Client: A phenylalanine on one strand of my target, [ribosomal protein bS18]-alanine N-acetyltransferase, faces two helices of a 76-residue minibinder.

The target is: MLREIIIRPMHIDDLDRVYKLEMKLFPNPWPKSFFENDIRSQDAIAFVVEYQGSIIGYSLSSFVNAGFHITNIAIDKEYQRQGIASTLMQKLENIATENSCHYIYLEVRTNNTAAIDLYKSLGYDILFKRRYYYIDGDDAYVMDKELE

The starting binder is: DEEREARLKTAKEKLRAALIRVQESGSDADVRELFELRISAKFTLAEESPESDPASRRAVRREHRRFVAEVVEDFR

Here is the predicted structure of the unmutated complex.
Amino acid sequence: MLREIIIRPMHIDDLDRVYKLEMKLFPNPWPKSFFENDIRSQDAIAFVVEYQGSIIGYSLSSFVNAGFHITNIAIDKEYQRQGIASTLMQKLENIATENSCHYIYLEVRTNNTAAIDLYKSLGYDILFKRRYYYIDGDDAYVMDKELE
Amino acid sequence: DEEREARLKTAKEKLRAALIRVQESGSDADVRELFELRISAKFTLAEESPESDPASRRAVRREHRRFVAEVVEDFR
Repeated sequence: MLREIIIRPMHIDDLDRVYKLEMKLFPNPWPKSFFENDIRSQDAIAFVVEYQGSIIGYSLSSFVNAGFHITNIAIDKEYQRQGIASTLMQKLENIATENSCHYIYLEVRTNNTAAIDLYKSLGYDILFKRRYYYIDGDDAYVMDKELE
Repeated sequence: DEEREARLKTAKEKLRAALIRVQESGSDADVRELFELRISAKFTLAEESPESDPASRRAVRREHRRFVAEVVEDFR
């Protein structure tokens, strides 16, 4: 893993750079307003990952009843496969546990084998499939991990 | 015992019905309800084992995991 990455709260001033990454990494990028709403919400946890002054990743998540929902997580392509996503996921899990969440969950495209393998390595399991979950018609797996 | 079995049967039926609703609606609200029913089933499994020791808690977690796995198998 790269030394000296910083995971910190996402701020309004980060939005243009975060949105640029969202457009680069996803075929159906979320609108900027979704990111802004999470920054303003007390039920949401939004992070950026910084390396040498650059934003190289981000996450959006929220508390939902007794659970913690990771709604968006991304690492810039040049920095993938270096343990950064794993580190970010572990930080989010710690926050969920510290706030007494019973589970943490996410959706992932059924054909995204790399992400599925990462989540399994972190102790997530496929719970069920959501058909036609993505706008382009792709299915999602709901993967979750029970928390203590 | 007979009451506990009846409550677990009801919990399983509710969880299956929630999965069917998720498949039909695709809504986030139905997914959230599914997770609430999953937790409720865990409390039902633990009702006659108010134990604080770690082994009893692990046994409830294992039973709950099997209970849920039986219901979700056809929806994976």

How do they meet?

Consultant: That is target F128, surrounded by binder L19, V22, V31 and L34. Binder F35 covers a patch around target Y103, Y105 and L127, while binder D28 and R38 form salt bridges. Every structure and outcome here, however plausible, is computed rather than measured. Each design makes substitutions in the template, the best binder so far.

Client: Predict the consequence of F35L, K42R and R76L for target engagement.

Consultant: Weaker engagement is predicted. Binder L35 keeps target Y103 and Y105 but loses L127, V142 and D144. The binder's tail also loses its hydrogen bonds to target I126 and K129. These losses may outweigh gains such as binder R42's salt bridge to target E146.

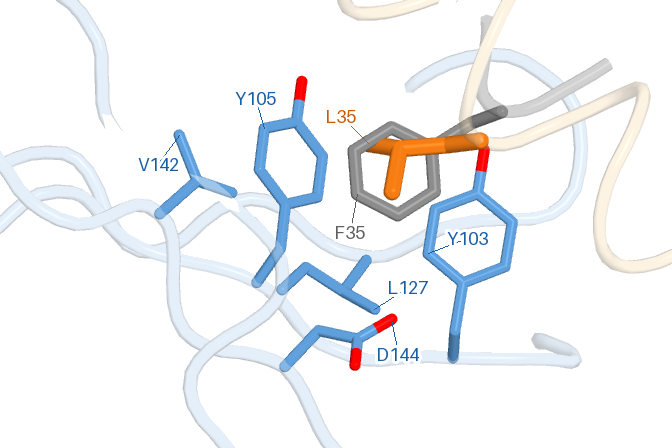
F35L, old side chain gray and new orange, with target Y103, Y105 and L127 in blue. Only one of the repeated predictions is pictured each time, with dashes for its possible hydrogen bonds; the description keeps to bonds found in a majority of the models.

Client: Would you expect S27Y, I39Y and F75Q to loosen the binder's hold?

Consultant: Yes, the modelled hold loosens. Binder Y39 adds a hydrogen bond to target H102, but binder positions 23, 75 and 76 lose theirs to the backbone of target K129 and I126, which may matter more.

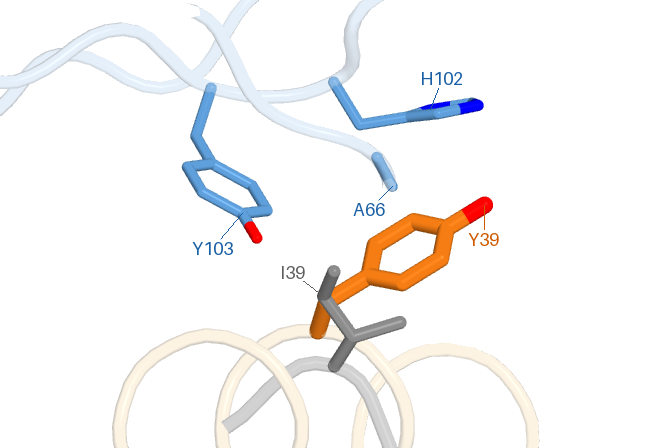
I39Y with target A66, H102 and Y103.

Client: Assume F35Q, E36K and I39L are introduced. Is binding predicted to drop?

Consultant: Yes, it is predicted to drop sharply, with no reliable placement of the binder. Polar glutamine may suit the largely hydrophobic patch under binder F35 poorly, though any of the three could contribute.

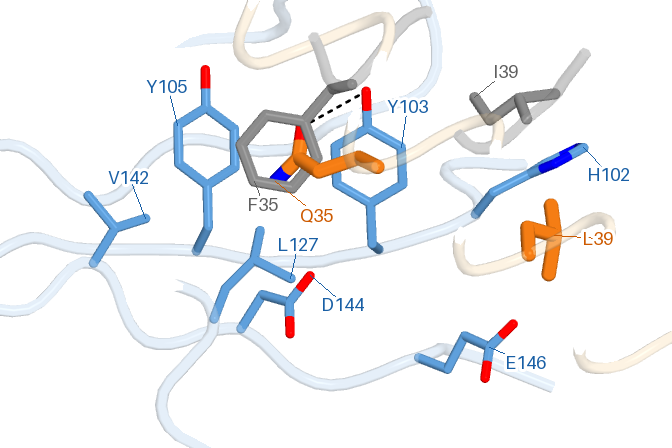
F35Q and I39L with target H102, Y103, Y105 and L127.

Client: Explain whether the E36A, R38Q and V72K design gains or loses affinity.

Consultant: It loses much predicted affinity, and its position becomes uncertain. Binder R38 pairs with target D144 and E146, and binder V72 rests against target L127. Removing the first charge and adding one beside a leucine could both hurt.

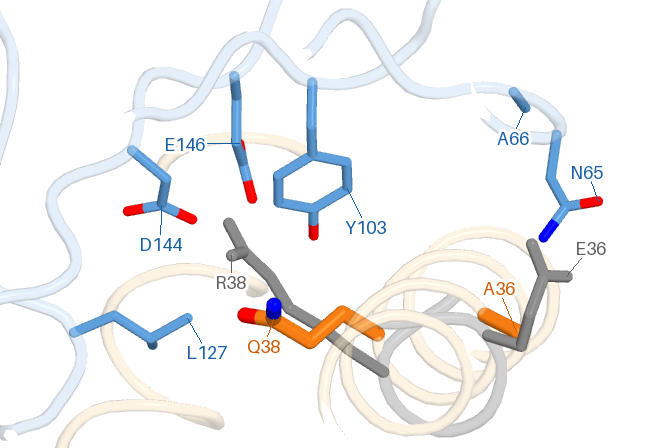
R38Q and E36A with target N65, Y103, D144 and E146.

Client: What does R76L alone do to engagement?

Consultant: Predicted engagement is far weaker, without a dependable arrangement. Leucine's side chain cannot replace binder R76's hydrogen bond to the target I126 backbone. Yet the earlier design containing R76L suffers less, so the penalty seems to depend on context.

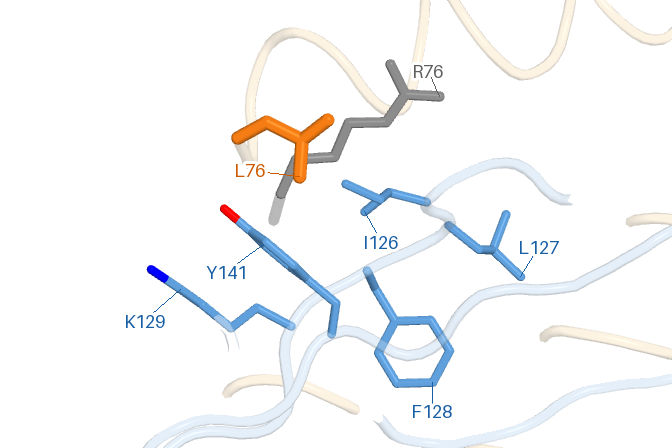
R76L with target I126, F128 and K129.

Client: Would you expect V22I to loosen the hold?

Consultant: No, it is predicted to tighten it, and this becomes the template. Both side chains touch target F128. Isoleucine's extra carbon may fill the space beside the ring better, although the unchanged contacts don't establish that.

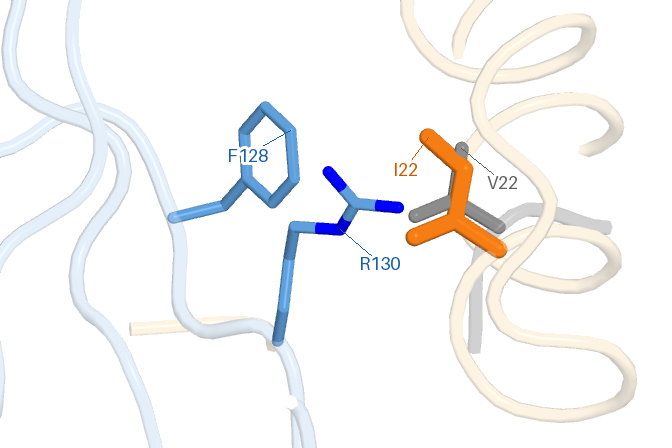
V22I with target F128 and R130.

Client: Suppose V31E is introduced. Does predicted binding drop?

Consultant: Yes, it is predicted to fall steeply, leaving no trustworthy complex. Binder V31 lies against target F128 and R130. Glutamate might seem a partner for that arginine, but burying a charge beside the ring probably costs too much.

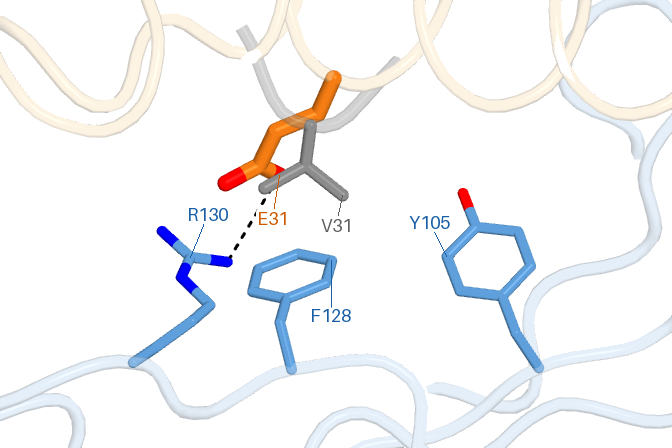
V31E with target Y105, F128 and R130.

Client: Does combining Q23D, R61Y and F75V gain or lose affinity?

Consultant: Computed affinity falls greatly, and the new contacts are uncertain. In the template, binder Q23 and F75 hydrogen-bond to the target K129 backbone, and binder R61 pairs with target E148. Disturbing any of these might be responsible.

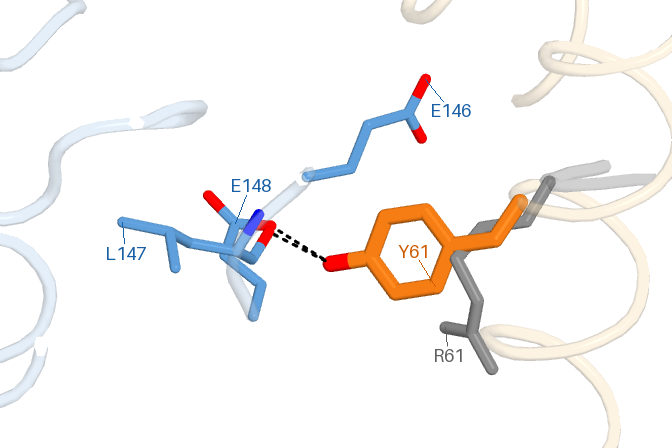
R61Y with target E146, L147 and E148.

Client: Predict how D28E, I39V and R76N affect engagement.

Consultant: Expect weaker engagement. Binder E28 keeps the salt bridge to target R130 but approaches target E107, a like charge. Binder N76 loses the bond to target I126, while binder V39 still touches target H102 and Y103. Repulsion and a looser tail are plausible causes.

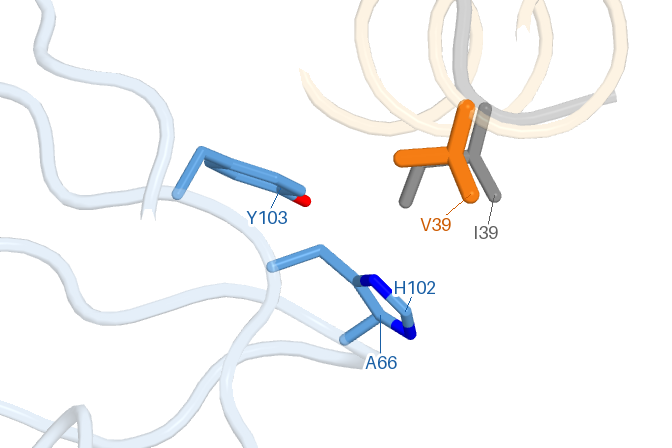
I39V with target A66, H102 and Y103.

Client: Would R38D, K42H and V68L loosen the hold?

Consultant: Yes, the predicted hold is far looser, with no clear binding position. Binder R38 and K42 pair with target D144 and E146, respectively, in the template. Reversing one charge and largely removing the other probably suits this acidic patch badly.

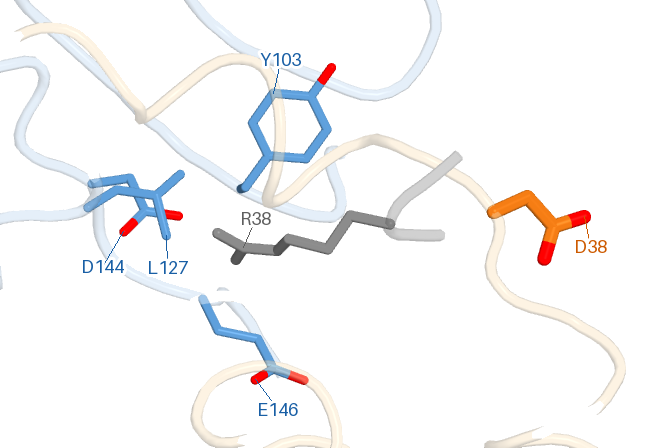
R38D, laid onto the template's pose, with target D144 and E146.

Client: Assume L34Y is introduced. Is binding predicted to drop?

Consultant: No, it is predicted to stay about level, so the template keeps leucine. Either residue leans against target F128, suggesting room for a ring but little benefit from one.

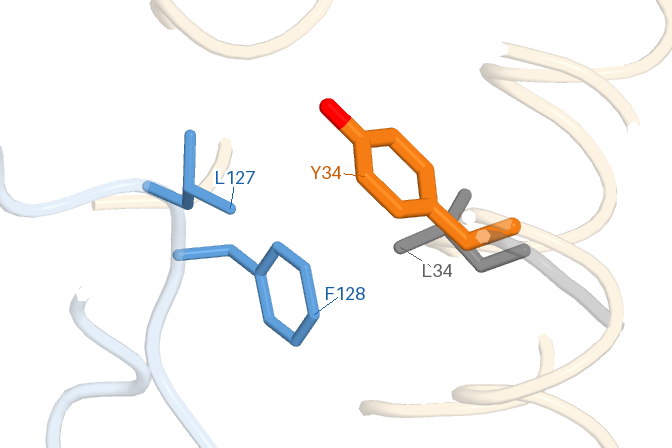
L34Y with target L127 and F128.

Client: Explain whether F35M gains or loses affinity.

Consultant: Neither; predicted affinity is roughly conserved, and the template stays. Methionine gives up target V142 but retains Y103, Y105, L127 and D144, while binder E36 gains hydrogen bonds to target A66 and Y103. Its flexible chain seems to span this patch better than branched leucine.

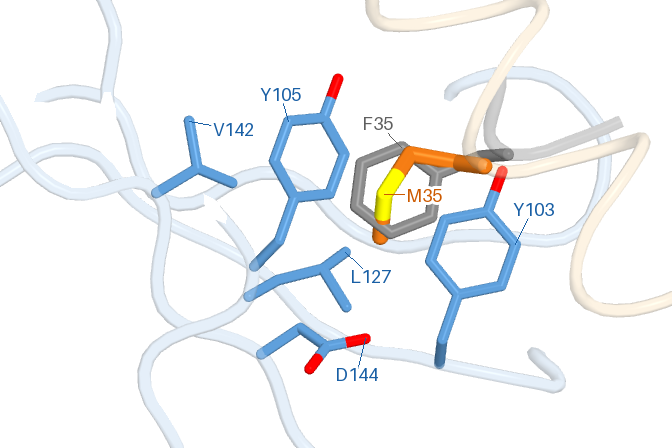
F35M with target Y103, Y105, L127 and V142.

Client: What follows for engagement from Q23A, F35Y and E36Y?

Consultant: Much weaker predicted engagement, with the geometry unresolved. Alanine removes the binder amide that bonds to the target K129 backbone, and the tyrosines may crowd the surface around target Y103 and N65. Their effects can't be separated.

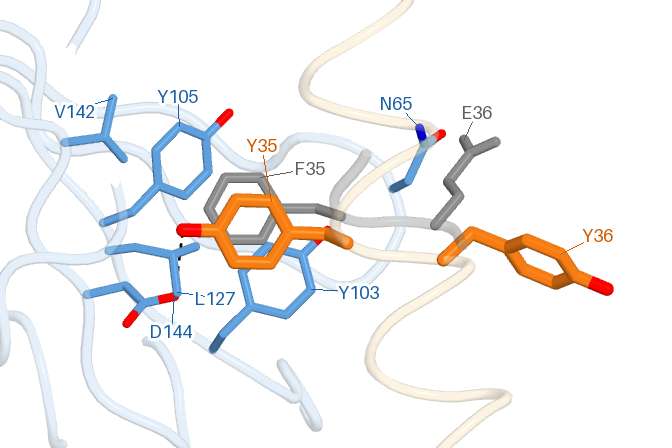
F35Y and E36Y with target N65, Y103 and Y105.

Client: Would you expect R61Y alone to loosen the hold?

Consultant: Yes, it loosens in the prediction. Tyrosine touches target E146 but forfeits the salt bridge to target E148, suggesting that charge serves this acidic edge better than an aromatic ring.

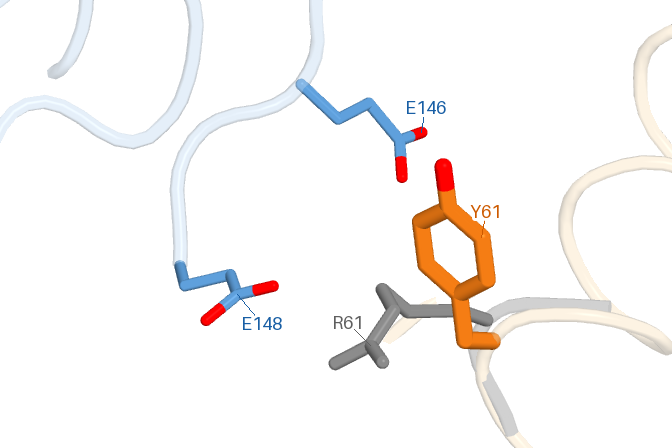
R61Y with target E146 and E148.

Client: With G26N, F35M and F75Y, is binding predicted to drop?

Consultant: No, it is predicted to rise, and all three enter the template. Binder N26 keeps glycine's backbone bond to target R130 and adds hydrogen bonds to that arginine and the target R131 backbone. Binder Y75 preserves the backbone pairing with target K129, and binder M35 sits as it does alone. Since F35M alone is neutral, N26 is a plausible source of the gain, but no design isolates it.

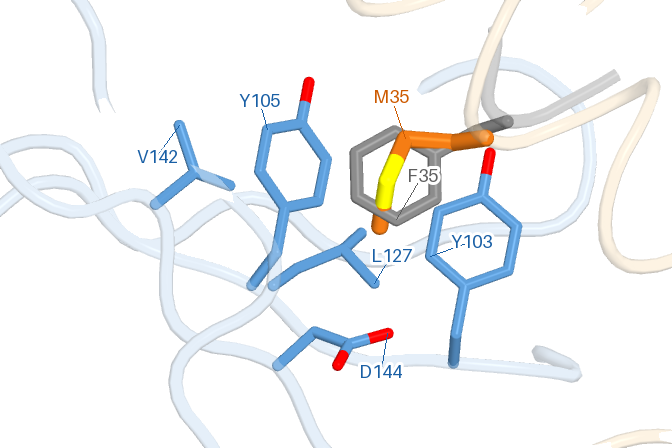
F35M with target Y103, Y105, L127 and D144.

Client: Does I39S gain or lose affinity against that template?

Consultant: Neither; computed affinity is about the same, and isoleucine stays. Serine keeps target Y103 but loses H102 and E146, so those contacts appear to contribute little.

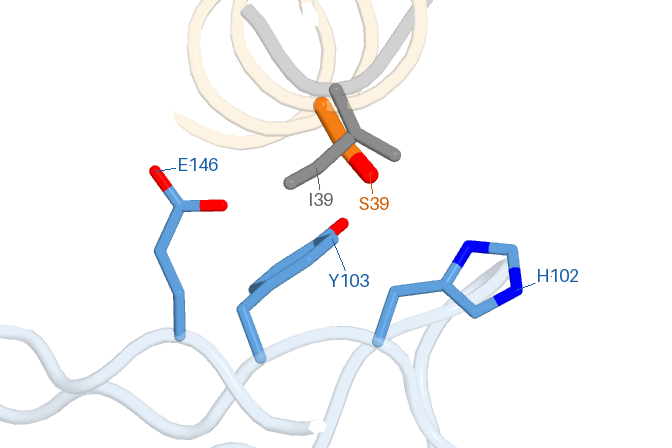
I39S with target H102, Y103 and E146.

Client: Which design comes out best overall?

Consultant: The one carrying V22I, G26N, F35M and F75Y, predicted to be far better than the start, with a confidently modelled interface.

Its sequence is: DEEREARLKTAKEKLRAALIRIQESNSDADVRELMELRISAKFTLAEESPESDPASRRAVRREHRRFVAEVVEDYR

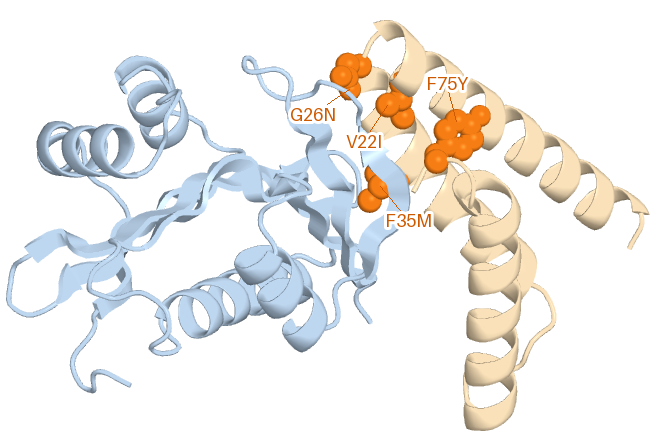
The final complex, target pale blue and binder pale orange, with substituted side chains as orange spheres.

Client: What does this target want from a binder?

Consultant: The predictions favor hydrophobic side chains at binder positions 19, 22, 31 and 34 around target F128, with isoleucine over valine at 22. Binder position 35 takes phenylalanine or methionine across target Y103, Y105 and L127, while binder position 39 tolerates something small.

Around that core, they favor positive binder residues at 38, 42 and 61 facing target D144, E146 and E148, and binder aspartate 28 facing target R130. Binder Q23, N26, R76 and the backbone at 75 supply hydrogen bonds along target I126 to R131, though much of this evidence comes from combined substitutions. The predictions argue against placing a charge in the cluster around target F128, removing positive charge opposite the acidic patch, or sacrificing the hydrogen bonds of the binder's tail.